# Changes to a minibinder against an Acetobacter BRO-N domain-containing protein

A tryptophan in a loop was the landmark of this site on the Acetobacter BRO-N domain-containing protein, lying beside helices with both nonpolar and charged side chains. Every structure and effect on binding described here was computed, not measured.

Target, possibly a single domain of the protein: MGFGPKELHRQNGEPWWVLADVCKVLEIGNAPMAAKGLDEDERGAISITDTIGRLQHMTAINERGLYSLVLTSRKPSAR

Starting binder, 78 residues: SPDEYYYRVVASIVRPVIRIIKSKARDNPYYMRRLNKVAKEAARIIAEVSRTGDVRKGTRELLKVLKKLIDILEEVVN

Predicted complex (target, then binder):
Amino acid sequence: MGFGPKELHRQNGEPWWVLADVCKVLEIGNAPMAAKGLDEDERGAISITDTIGRLQHMTAINERGLYSLVLTSRKPSAR
Amino acid sequence: SPDEYYYRVVASIVRPVIRIIKSKARDNPYYMRRLNKVAKEAARIIAEVSRTGDVRKGTRELLKVLKKLIDILEEVVN
């Protein structure tokens, strides 16, 4: 299957994930709080056009951001 | 399709999580054997989805794989 408005994104050949999707998959309940723990080079904003033509701005993370999210948001003391 | 998108998201997270666990447990044969068993399970599921196209079943099974991976990771770091 090809990519659509919610498909996986790439920048410079590297994968980027929509943060909300990752949080859903990893069962992280507070995506905004999780995002605050990431360095600026681990996250970004992407624009996705939804099915009715509206431009939606979404937070995305790269692989380093995924590493940080998994290691920090899963620690008991970091909750 | 939304189902295919979600499957691709789930599948794309599996390998990075495995790499995290390897980095934390590389000198521990017990955890490495458990990790390798779960990684083979993930590979089998992904191959089955490629054969059947059943992304909904594949997603459910890979989410169970991710739970096993997170359990291993929590044991390794705790």
């Amino acid at each position: 299957m090809g990519f659509g408005p919610k498909e996986l994104h790439r920048q410079n050949g590297e994968p980027w994930w929509v943060l909300a999707d990752v949080c859903k998959v990893l069962e992280i309940g507070n995506a905004p709080m999780a995002a605050k723990g990431l360095d600026e080079d681990e996250r970004g904003a992407i624009s996705i056009t939804d099915t009715i033509g509206r431009l939606q701005h979404m937070t995305a993370i790269n692989e380093r951001g995924l590493y940080s999210l998994v290691l920090t948001s899963r620690k008991p003391s970091a909750r | 399709s939304p189902d295919e998108y979600y499957y691709r998201v789930v599948a794309s997270i599996v390998r990075p999580v495995i790499r995290i666990i390897k980095s934390k447990a590389r000198d521990n044969p017990y955890y490495m054997r458990r990790l390798n068993k779960v990684a083979k399970e993930a590979a089998r599921i992904i191959a089955e989805v490629s054969r059947t196209g059943d992304v909904r079943k594949g997603t459910r099974e890979l989410l169970k794989v991710l739970k096993k991976l997170i359990d291993i990771l929590e044991e390794v770091v705790n």

On binder helix 1, Y5 hydrogen-bonded to target D21 and S12 to target W17, while R19 formed a salt bridge with target E63. Binder Y6, V10 and I13 gathered around target V25, and helix 3 reached target L71 and R74. Each variant was made from the best design so far, called the parent.

## Y5→K + K40→E

Placed in the parent, Y5→K + K40→E seemed strongly unfavorable to predicted binding. Binder Y5 had rested against target K6, E7 and D21. Lysine kept neither that packing nor the hydrogen bond, and the binder shifted. Binder position 40 had no lasting contact either way, making the lost tyrosine the likelier cause.

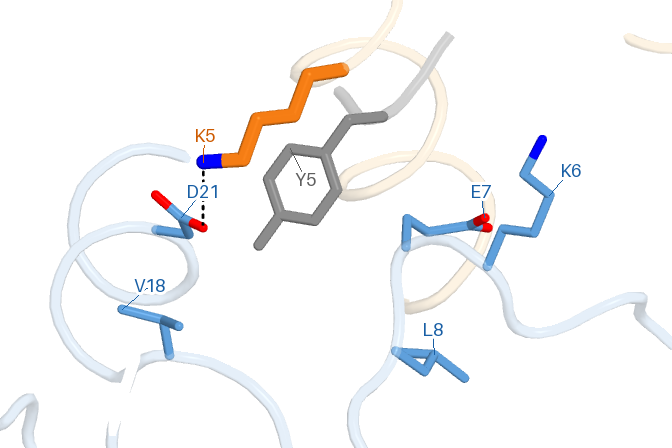
Y5→K beside target K6, E7 and D21, with the old side chain gray, the new one orange and target residues blue. Throughout, dashed lines are the polar contacts of just the one model drawn; the text follows the consensus of the predictions, so the two can differ.

## Y6→K + S12→I

With Y6→K + S12→I, predicted affinity worsened greatly. Binder Y6 had covered target K24 and V25, and S12 had made a hydrogen bond to target W17 that an isoleucine side chain cannot form. The variant could not be placed reliably, leaving each change's share unknown.

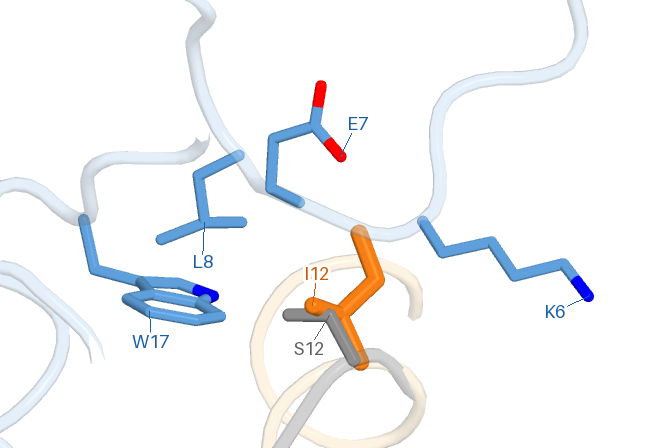
S12→I near target L8 and W17.

## R15→Q + L63→V + E74→Y

Once the binder acquired R15→Q + L63→V + E74→Y, the modelled complex was more stable, and this variant became the parent. Binder position 74, on helix 3, traded a salt bridge with target R74 for packing against it, while Q15 and V63 made no lasting contact. The binder also shifted, bringing its Y5, R8 and V9 against target L8. That packing may have helped, but no single change could be credited.

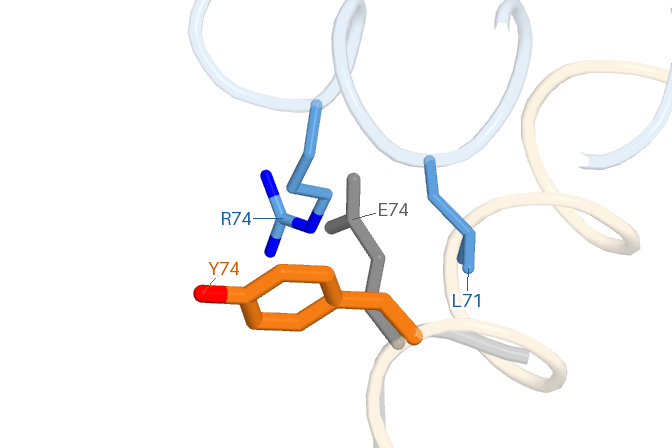
E74→Y near target L71 and R74, with the old binder laid onto the new pose.

## Y7→T + V9→R + D71→Q

Where Y7→T + V9→R + D71→Q was made, predicted affinity fell steeply. Binder V9 had sat against target L8 and D21, binder D71 had paired with target R74, and binder Y7 had no steady partner. No dependable complex emerged, so crowding by arginine and loss of the salt bridge were only possible explanations.

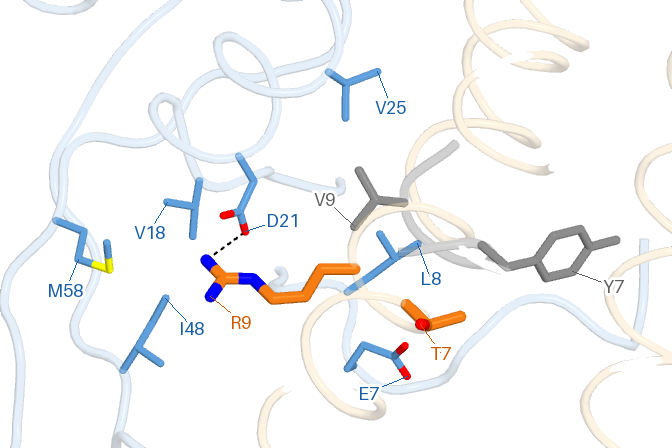
V9→R + Y7→T near target L8, D21 and V25.

## Y5→W + A11→Y + Y74→W

For Y5→W + A11→Y + Y74→W, computed affinity showed a large decline from the parent. Binder Y5 had engaged target L8 and D21, and binder Y74 target R74, whereas binder A11 had no regular contact. The larger replacements may have fitted poorly, but the pose was too uncertain to tell.

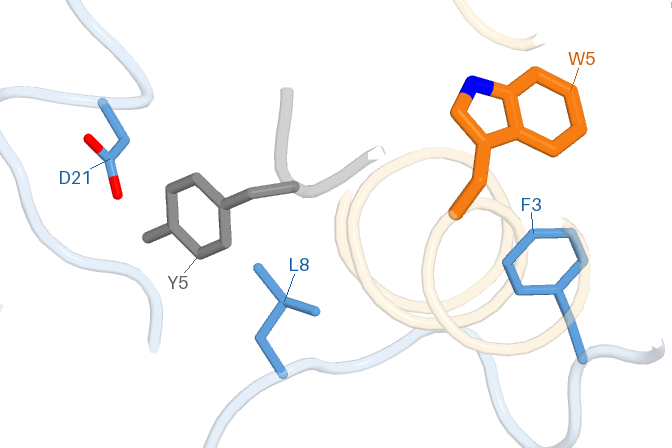
Y5→W near target F3, L8 and D21, with the variant laid onto the parent's pose.

## I13→L + K24→G

I13→L + K24→G appeared unfavorable to modelled binding. At binder position 13, leucine still met target V25 and L66 but exchanged V22 for W17. The binder shifted, and its positions 24 and 73 both lost target Y67. Either the altered branching or the glycine, which also tends to loosen helices, could have been responsible.

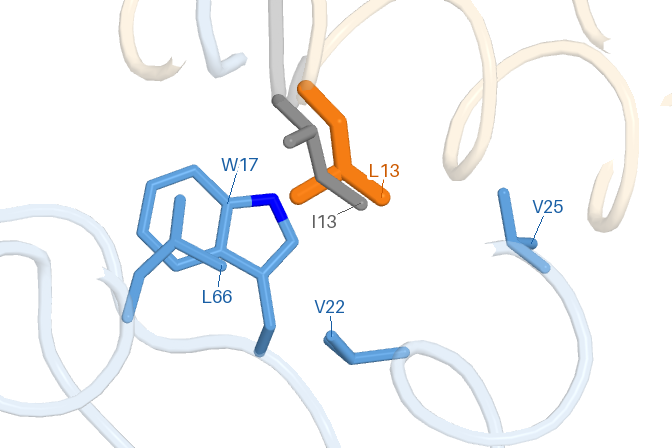
I13→L among target W17, V22, V25 and L66.

## R8→F + I20→V + I70→Y

After R8→F + I20→V + I70→Y, expected affinity was far worse. Binder F8 spread along the target from F3 to L8, binder V20 added target L71, and binder Y70 added target L26. However, binder Y5 and V9 left target L8, and binder K24 left target Y67. The new contacts may have displaced more useful ones.

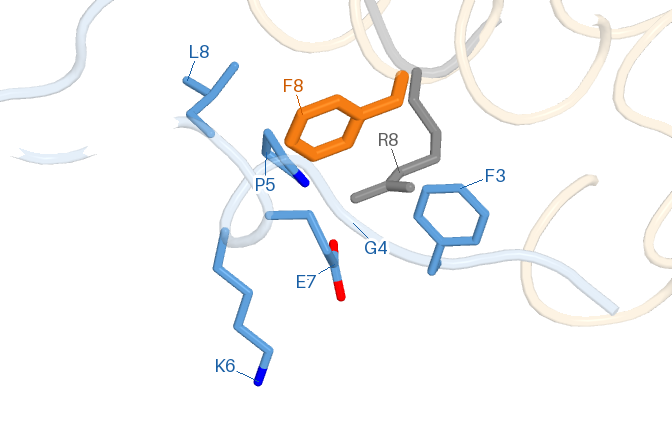
R8→F along target F3 through L8.

## I20→A + K67→R

With I20→A + K67→R, the complex was predicted to be about as stable as before, and the parent was retained. Binder A20 still reached target Y67, although binder K24 no longer did. Binder R67 kept the positive charge and the salt bridge to target E27.

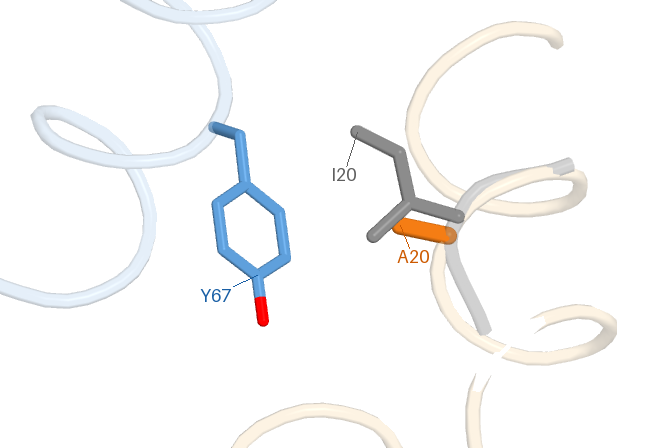
I20→A beside target Y67.

## A11→V + P16→G

Where A11→V + P16→G was made, predicted affinity climbed, and both changes were carried forward. Binder P16 had pressed on target W17, whereas glycine only grazed target W17, E63 and L66. Binder V11 newly brushed target P5. Binder R19 and I20 gained packing on target E63, and I20 took over target L66 from binder I13, while the salt bridge to target E27 disappeared. Removing a mid-helix proline may have let helix 1 settle better, though that change was not tested alone.

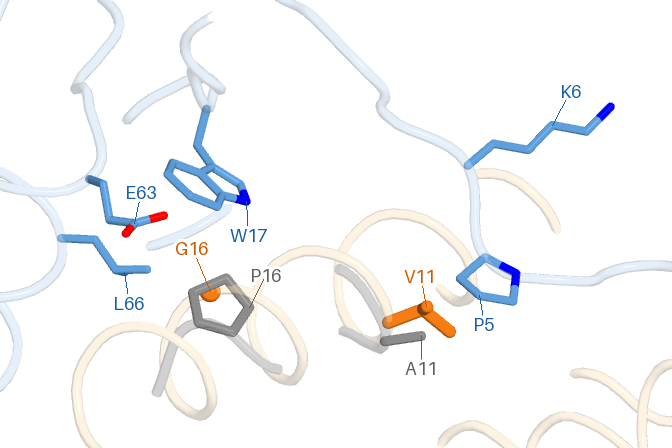
P16→G + A11→V near target P5, W17, E63 and L66.

## I70→E + L73→Q

I70→E + L73→Q brought a decline in computed affinity from the new parent. Binder I70 had contacted target V70 and P76, and binder L73 target Y67 and L71. Glutamate exchanged target P76 for R74, and glutamine added a hydrogen bond to the target's Y67 backbone. Polar groups probably suited this largely nonpolar patch less well.

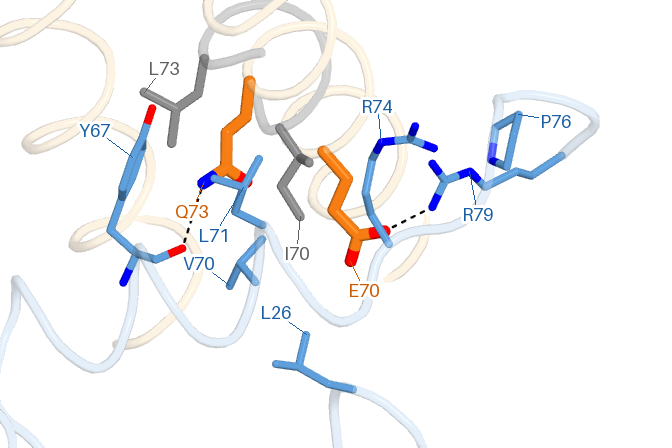
L73→Q + I70→E near target Y67, V70, L71 and R74.

## Y5→W + G16→S + Y74→H

Y5→W + G16→S + Y74→H seemed detrimental to predicted binding. Binder W5 kept a hydrogen bond to target D21, binder S16 gained one to target E63, and binder H74 bonded to the target backbone at V70 instead of S73. Packing lost by binder R19, I20 and V77 may have outweighed the gains.

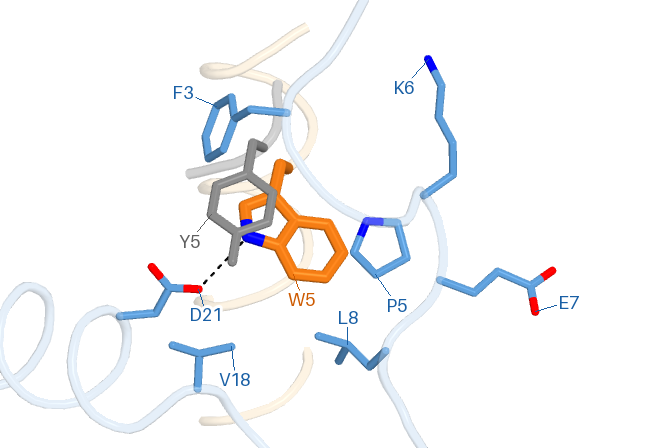
Y5→W beside target K6, E7, L8 and D21.

## R8→N + K24→L + Y74→E

With R8→N + K24→L + Y74→E, predicted affinity was maintained, and the parent stayed. Binder N8 only skimmed target L8, where arginine had packed, and binder L24 still met target Y67. Binder E74 gave up target L71 and S73 for a salt bridge with R74, possibly an even trade.

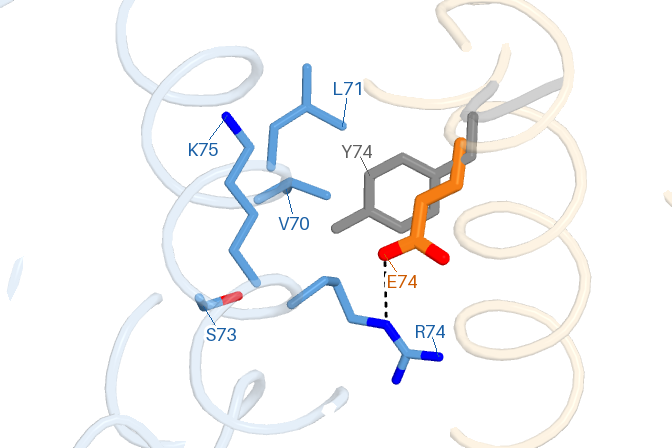
Y74→E near target L71, S73 and R74.

## R8→L + G16→K + V49→A

When the binder acquired R8→L + G16→K + V49→A, the modelled complex became much less stable. Binder R8 had leaned on target L8, and binder V49 had no steady contact. Binder G16 had lain close to target W17, E63 and L66, so lysine may have lacked room, though there was no trustworthy pose to confirm this.

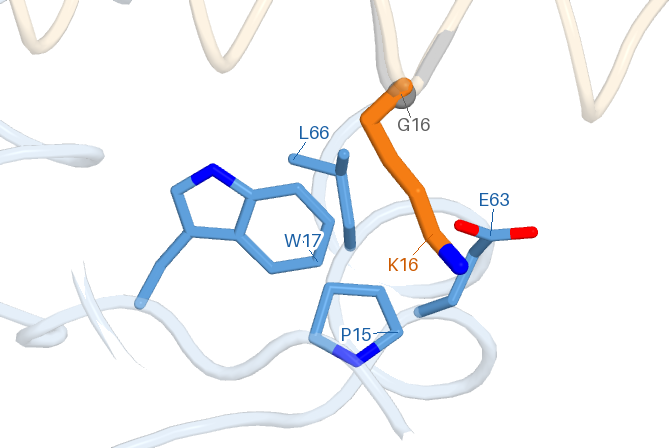
G16→K near target W17, E63 and L66, with the variant laid onto the parent's pose.

## I46→V + S50→A + Y74→E

Where I46→V + S50→A + Y74→E was made, expected affinity was preserved, and the changes were not kept. On binder helix 2, V46 and A43 picked up target F3, while position 50 remained unengaged. Glutamate again replaced the tyrosine's contacts with a salt bridge to target R74.

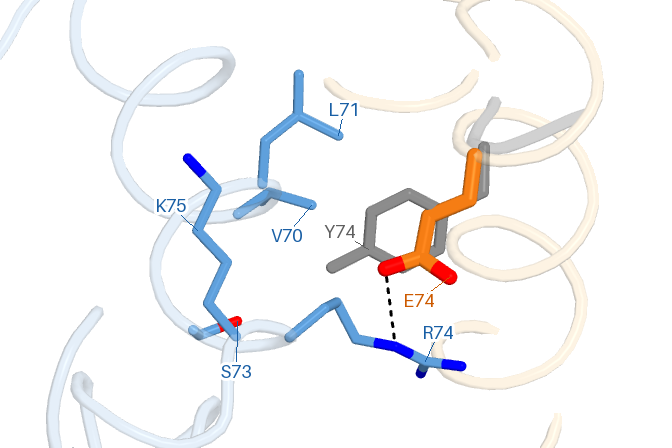
Y74→E beside target L71, S73 and R74.

## I13→V + Y74→K

For I13→V + Y74→K, computed affinity dropped far below the parent's. Binder I13 had nestled against target V22 and V25, and binder Y74 against target L71. Valine may have underfilled its space, or target R74 may have repelled the lysine. The complex was too uncertain to distinguish these.

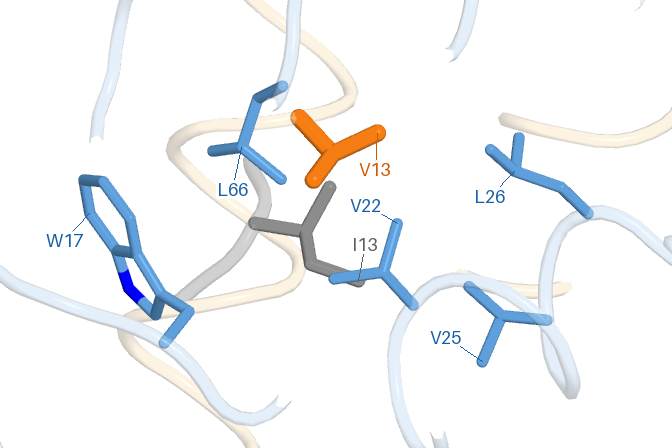
I13→V among target W17, V22, V25 and L66.

## Y6→K + Y7→F + R8→I

Y6→K + Y7→F + R8→I seemed inconsequential for predicted binding, so the parent stood. Binder K6 lost the tyrosine's contacts with target K24 and V25, binder F7 stayed unengaged, and binder I8 kept target L8. This tolerance pointed to S12→I as the likelier problem in Y6→K + S12→I, although the parents differed.

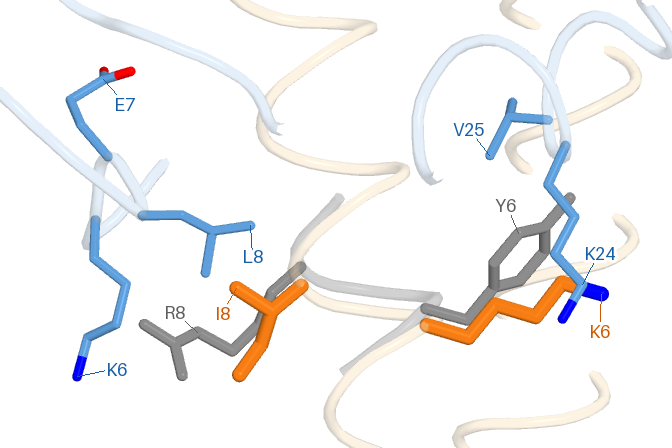
R8→I + Y6→K near target L8, K24 and V25.

## V9→A + K24→Y

After V9→A + K24→Y, modelled affinity held level, and neither change was adopted. Binder A9 touched target L8 and D21 more lightly than valine had, while binder Y24 met target Y67 as lysine had. Neither position appeared to require its original side chain.

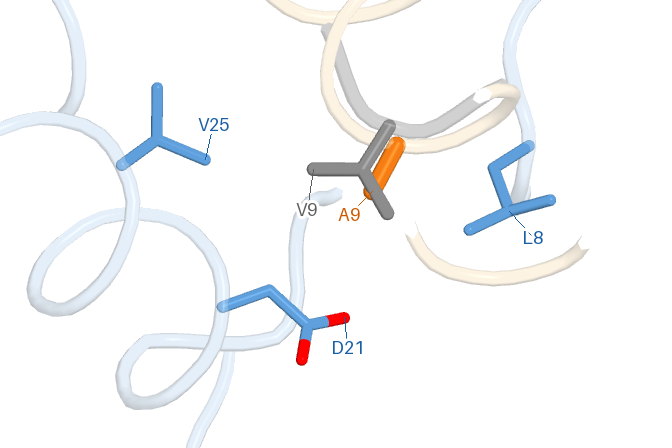
V9→A near target L8, D21 and V25.

## V9→E + Y74→L

With V9→E + Y74→L, the complex was predicted to be far less stable. Binder E9 kept valine's neighbors but put a negative charge beside target D21, and binder L74 lost the hydrogen bond to target S73. The binder shifted, its Y5 losing packing on target D21 and its L73 on target L71. Repulsion between the acids was the likeliest cause.

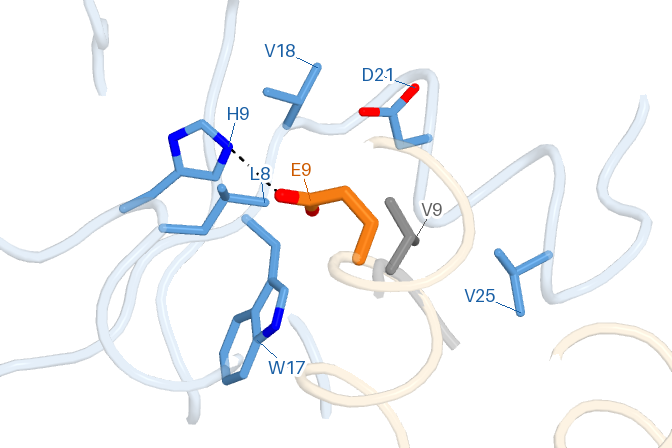
V9→E near target L8, W17 and D21.

## The final design

The best design carried A11→V + R15→Q + P16→G + L63→V + E74→Y. It was predicted to bind far better than the start, with a confidently modelled interface.

Final sequence: SPDEYYYRVVVSIVQGVIRIIKSKARDNPYYMRRLNKVAKEAARIIAEVSRTGDVRKGTRELVKVLKKLIDILYEVVN

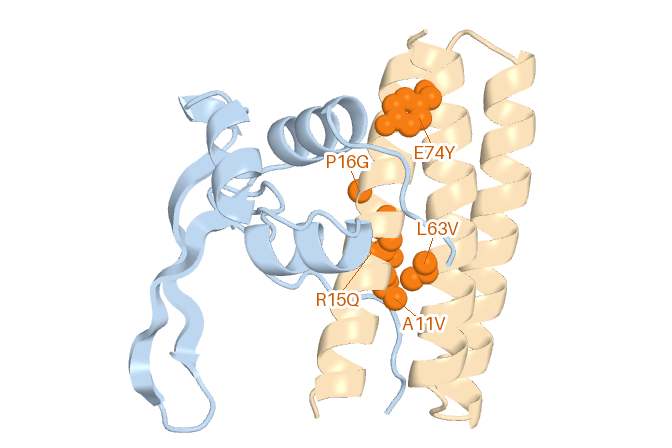
The whole final complex, with the target pale blue, the binder pale orange and side chains that differ from the start as orange spheres.

## What the predictions favored

Because changes came in groups, these preferences were inferred. On binder helix 1, the predictions favored tyrosine at 5 for target D21, a small nonpolar residue at 9, serine at 12 for target W17, and isoleucine at 13 for target V22 and V25. Glycine at binder 16 appeared to let R19 and I20 settle against target E63.

On binder helix 3, they favored aliphatic residues at 70 and 73, which with V77 covered target Y67, V70 and L71. Tyrosine or glutamate served at binder 74, and binder positions 6, 8 and 24 tolerated some variety. The changes to avoid were charge at binder 9, bulk at 16, polar groups at 70 and 73, and replacement of Y5, S12 or I13.